Antibody variants against a family 25 carbohydrate-binding module

Target, a carbohydrate binding module family 25 domain-containing protein from Bacillota: MIPKSRYGEGVGRLKVMHDADYPGGVSVDPTPITAGQKTYILYNGLLAKSGAHEVYLHMGYGDAGKWHGVKEVRMEHTGWGFAKEFEAPFDNNLNFCFRDNANNWDNNNGYNWTFQIHNGKM

Starting antibody Fv: VH: EVQLVQSGAEVKKPGSSVKVSCKASGYTSTFFELSWVRQAPGQGLEWMGVIDTYTGNTNYAQKFQGRVTITADESTSTAYMELSSLRSEDTAVYYCAREDMDGGFYFQYWGQGTLVTVSS VL: NFMLTQPHSVSESPGKTVTISCTRSSGKLNRKLLQWYQQRPGSAPTTVIYEGKKRPSGVPDRFSGSIDSSSNSASLTISGLKTEDEADYYCQSPDSSTMLTVFGGGTKLTVL

The antibody's heavy and light chains take the prefixes H: and L:, and are numbered sequentially. Unprefixed residues belong to the target. The site centers on the stretch from H68 to K71 and a loop bearing E87, P89 and F90, with Y61, H58 and W105 on nearby strands. All structures and binding outcomes here are computer predictions, not measurements.

1. Problem: In the starting design, H:F32 has no steady target contact, while H:F105 in CDR-H3 rests against Y61, K71 and P89. Would H:F32E + H:F105Q be a step backward? Solution: Yes, predicted binding worsens sharply, and the start remains the running best. No reliable bound arrangement emerges. Losing the H:F105 ring is a plausible cause, though the two mutations are not separated.

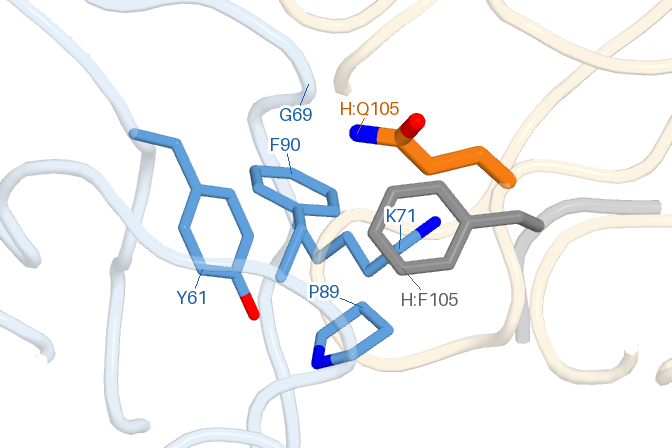
H:F105Q laid onto the earlier design's pose, with the old side chain gray, the new one orange, and target Y61, K71 and P89 blue. Dashes in these pictures mark polar contacts in a single prediction; the description keeps to bonds found in a majority of the models.

2. Problem: L:M99 in CDR-L3 touches H68 and F90. How would you describe the impact of L:M99Y? Solution: Positive, by prediction, and this becomes the running best. Tyrosine keeps both partners, and H:F105 gains contact with G69. A flat ring probably fits the two target rings better than flexible methionine does.

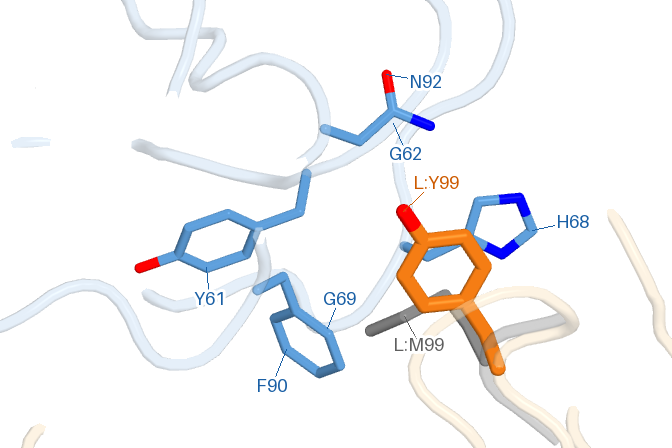
L:M99Y with target Y61, H68, F90 and N92.

3. Problem: H:F105 now lies among Y61, G69, K71, P89 and F90. Could H:F105M cost the binder some of its grip? Solution: Yes, the predicted grip loosens greatly, so phenylalanine stays. The antibody cannot be placed with confidence. Methionine is also hydrophobic, which suggests that this spot needs the ring's shape as well.

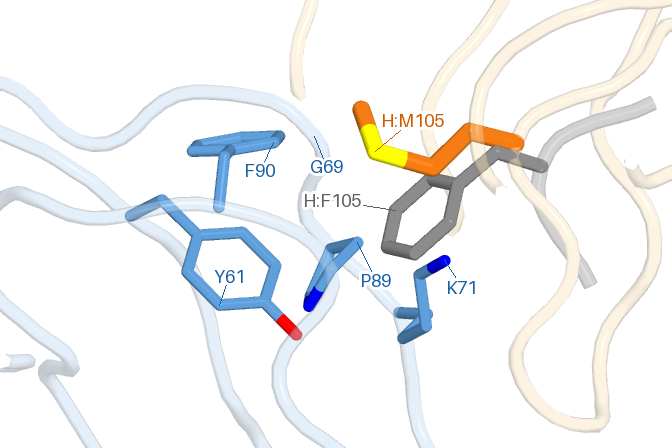
H:F105M with target Y61, K71, P89 and F90.

4. Problem: H:F32 in CDR-H1 only grazes V70 and E72, while L:Y99 leans on H68 and F90. Would you keep H:F32Y + L:Y99K or drop it? Solution: Drop it; predicted binding suffers badly. No dependable complex is found. Replacing a contacting ring with charged lysine seems the likelier cause, but neither mutation is tested alone.

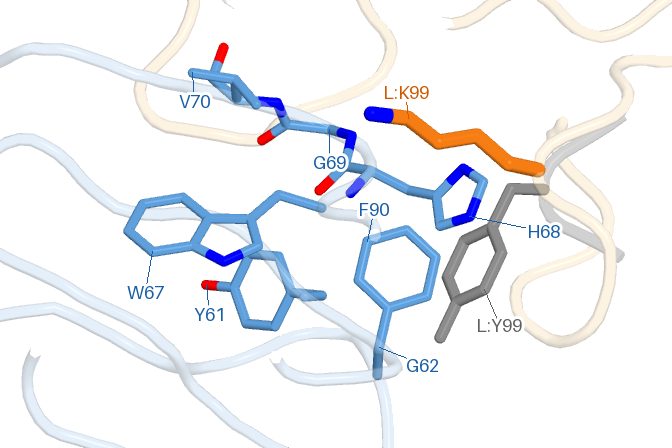
L:Y99K laid onto the earlier design's pose, with target Y61, H68 and F90.

5. Problem: H:Y27 in CDR-H1 makes no lasting contact, and the backbone of H:G104 in CDR-H3 hydrogen-bonds to K71. Would H:Y27M + H:G104W set the binder back? Solution: No, the prediction is more like standing still, and the running best is unchanged. H:M27 stays unengaged, while H:W104 meets M59, Y61, K71 and P89. Hydrogen bonds form from H:S29 to E72 and from the H:G103 backbone to K71. However, H:E99 loses its salt bridge to K71, and H:F105 trades K71 and P89 for H68. The gains and losses may cancel.

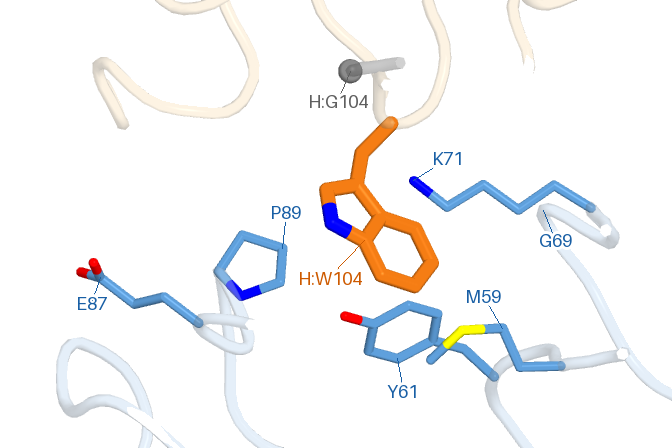
H:G104W with target M59, Y61, K71 and P89.

6. Problem: H:N57 in CDR-H2 sits against K66. What impact would H:N57L have? Solution: A strongly negative one is predicted, so asparagine stays. The modelled placement becomes uncertain. A small polar amide may suit the lysine's surroundings better than leucine does, though this contact hardly explains so large a loss.

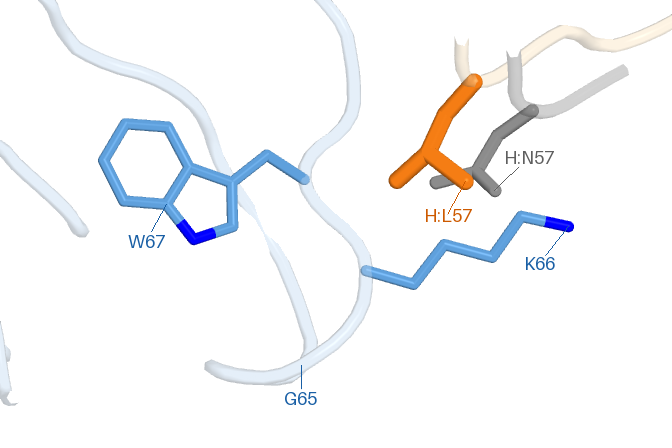
H:N57L with target G65, K66 and W67.

7. Problem: L:Y99 holds its ring against H68 and F90. Could L:Y99S loosen the grip? Solution: Yes, the computed grip is far weaker, and tyrosine is retained. No convincing bound structure appears. Serine keeps a hydroxyl but is probably too short to span the two target rings.

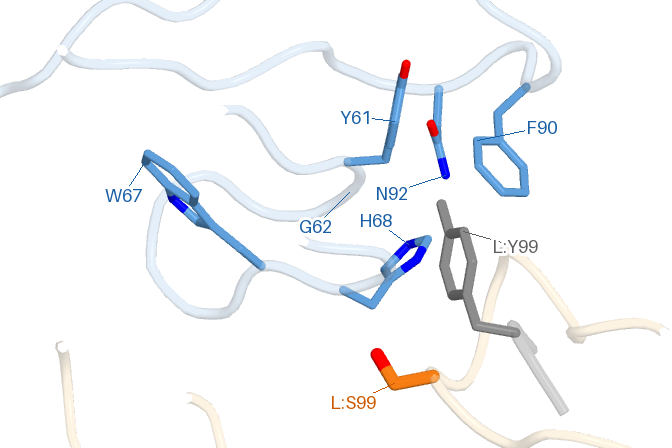
L:Y99S with target Y61, H68, F90 and N92.

8. Problem: H:Y54 in CDR-H2 contacts W105. Would you keep H:Y54W or drop it? Solution: Keep it; predicted binding improves, making this the running best. Tryptophan still meets W105, and H:S29 gains a hydrogen bond to E72. The broader ring may cover the target's tryptophan more fully.

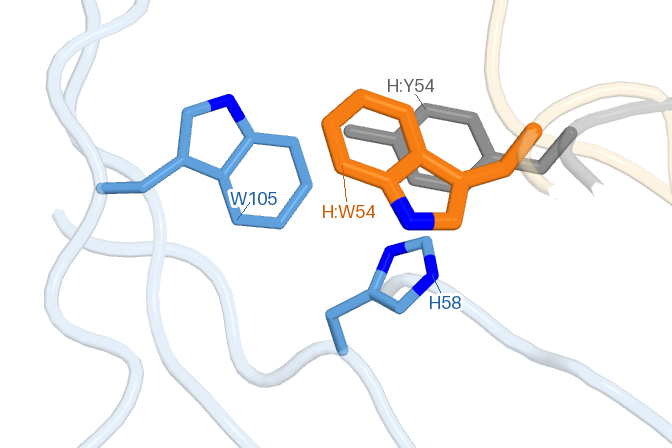
H:Y54W with target H58 and W105.

9. Problem: L:Y99 still touches H68 and F90. Would L:Y99W be a step backward? Solution: Yes, predicted binding worsens, and the running best stands. Tryptophan keeps both partners and adds Y61 and G69, while H:D102 reaches V73. The added contacts do not explain the decline; perhaps the double ring is too bulky to sit comfortably.

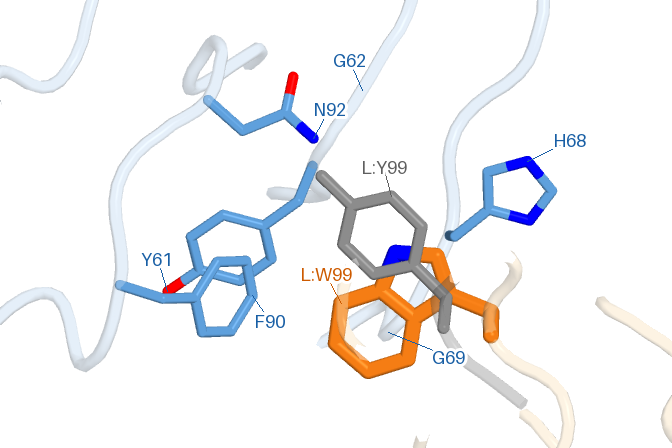
L:Y99W with target Y61, H68, G69 and F90.

10. Problem: L:K32 in CDR-L1 forms a salt bridge with E87, and L:P94 in CDR-L3 just brushes F90. How would you describe the impact of L:K32L + L:P94Y? Solution: Positive, as computed, and both enter the running best. Leucine lies against G36, E87 and P89, tyrosine settles on F90, and L:R31 takes over the bridge to E87. The pair probably adds nonpolar coverage while preserving charge pairing, but neither mutation can take sole credit.

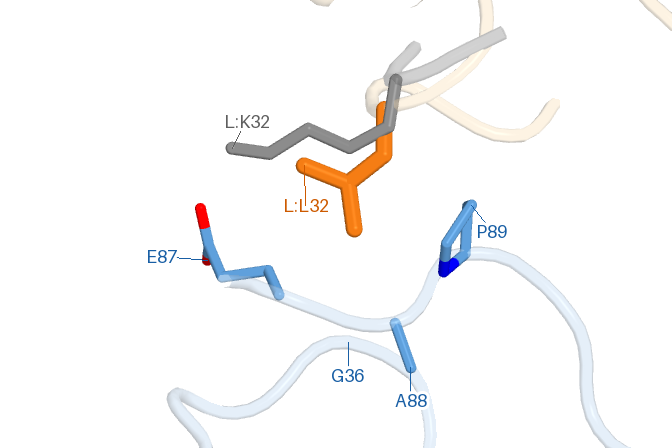
L:K32L with target G36, E87, A88 and P89.

11. Problem: H:E33 in CDR-H1 nestles against G69 and V70 and hydrogen-bonds to their backbone. Could H:E33K cost some grip? Solution: Yes, the predicted grip loosens severely, so glutamate stays. Lysine scarcely reaches either residue. H:F31 loses R99, and H:N57 and H:T58 lose K66, although L:Y99 gains a hydrogen bond to N92. Glutamate can accept hydrogen bonds from backbone NH groups and a lysine side chain cannot, which likely unseats this part of the heavy chain.

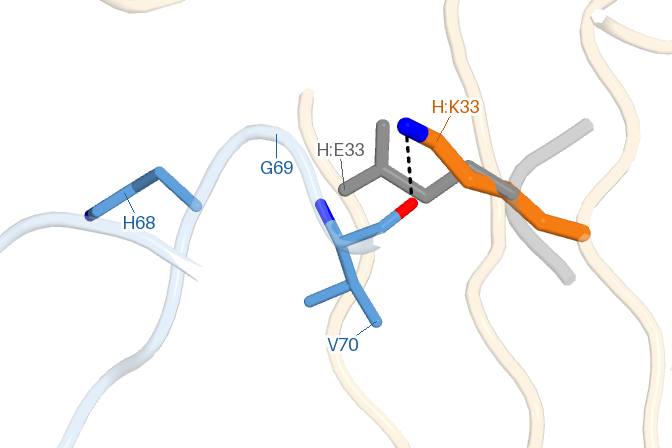
H:E33K with target H68, G69 and V70.

12. Problem: L:S96 in CDR-L3 rests on F90. Is L:S96G one to keep or drop? Solution: Either way; predicted binding hardly shifts, and the running best retains serine. Glycine only skims F90. The serine contact seems dispensable, perhaps because other side chains already surround that ring.

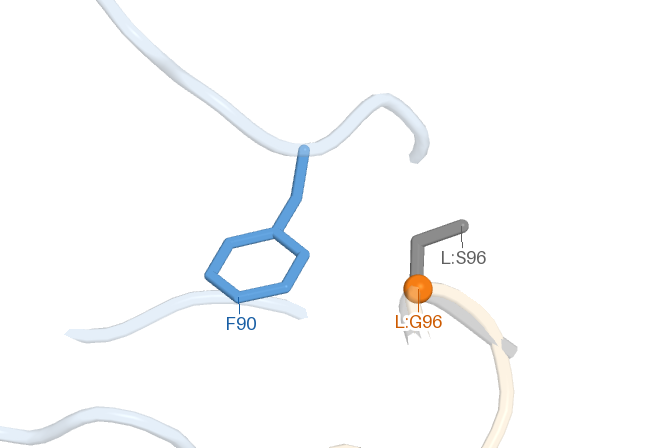
L:S96G with target F90.

13. Problem: H:F31 in CDR-H1 touches H58, R99 and W105, while L:Y99 touches H68 and F90. Would H:F31L + L:Y99F be a step backward? Solution: No, expected binding stays about level, and neither is carried forward. H:L31 has no steady contact, whereas L:F99 keeps its partners and adds Y61, G62 and N92. H:F32 gains E72, but L:L32 loses G36 and L:Y94 loses F90. Both mutations may be mild, or their effects may offset each other.

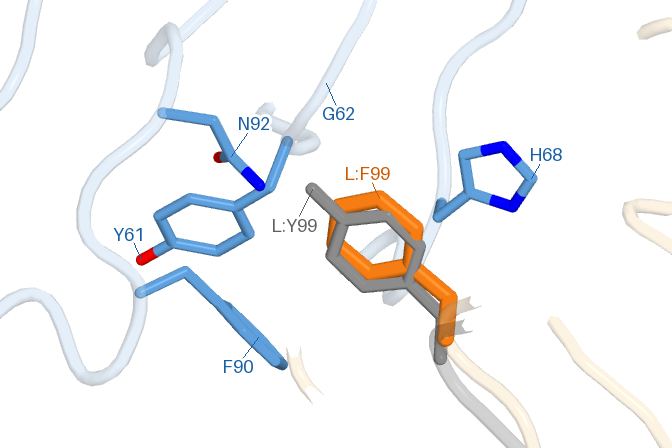
L:Y99F with target Y61, G62, H68, F90 and N92.

14. Problem: H:E33 hydrogen-bonds to the backbone of G69 and V70, and L:L32 contacts G36, E87 and P89. What is the impact of H:E33K + L:L32Q? Solution: Strongly negative, by prediction, so the pair is dropped. Glutamine keeps P89 and hydrogen-bonds to the backbone of E87 and A88, but lysine merely grazes V70. H:E99 loses its bridge to K71, H:T58 its bond to K66 and H:F31 its contact with W105, while the H:G103 backbone gains a bond to K71. H:E33K probably drives the loss, since it does similar damage alone.

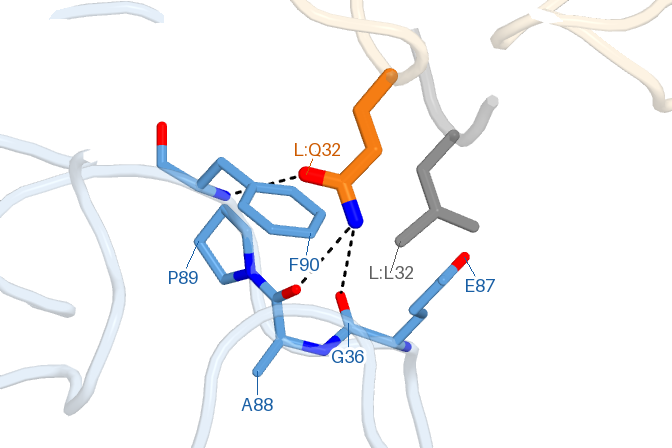
L:L32Q with target G36, E87, A88 and P89.

The overall best carries H:Y54W + L:K32L + L:P94Y + L:M99Y and is predicted to bind far better than the start, with a confidently modelled interface.

Its sequence: VH: EVQLVQSGAEVKKPGSSVKVSCKASGYTSTFFELSWVRQAPGQGLEWMGVIDTWTGNTNYAQKFQGRVTITADESTSTAYMELSSLRSEDTAVYYCAREDMDGGFYFQYWGQGTLVTVSS VL: NFMLTQPHSVSESPGKTVTISCTRSSGKLNRLLLQWYQQRPGSAPTTVIYEGKKRPSGVPDRFSGSIDSSSNSASLTISGLKTEDEADYYCQSYDSSTYLTVFGGGTKLTVL

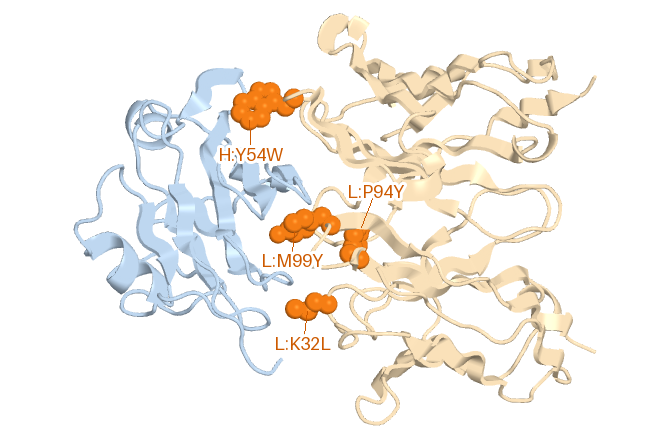
The final complex, with the target pale blue, the binder pale orange, and side chains that differ from the start as orange spheres.

What does this target want from a binder? The predictions favor aromatic rings around Y61, H68, P89 and F90, especially phenylalanine at H:105 and tyrosine at L:99, where phenylalanine may also serve. They favor tryptophan at H:54 against W105, and leucine at L:32 together with tyrosine at L:94 along the loop from E87 to F90. The preferred polar residues are glutamate at H:33, facing the backbone of G69 and V70, and asparagine at H:57 beside K66. The best design also pairs H:E99 with K71 and L:R31 with E87.

The predictions argue against lysine at H:33, leucine at H:57, removing the ring at H:105 or L:99, and enlarging L:99 to tryptophan. Extra contacts alone do not ensure better predicted binding, so choose side chains whose size and chemistry suit each spot.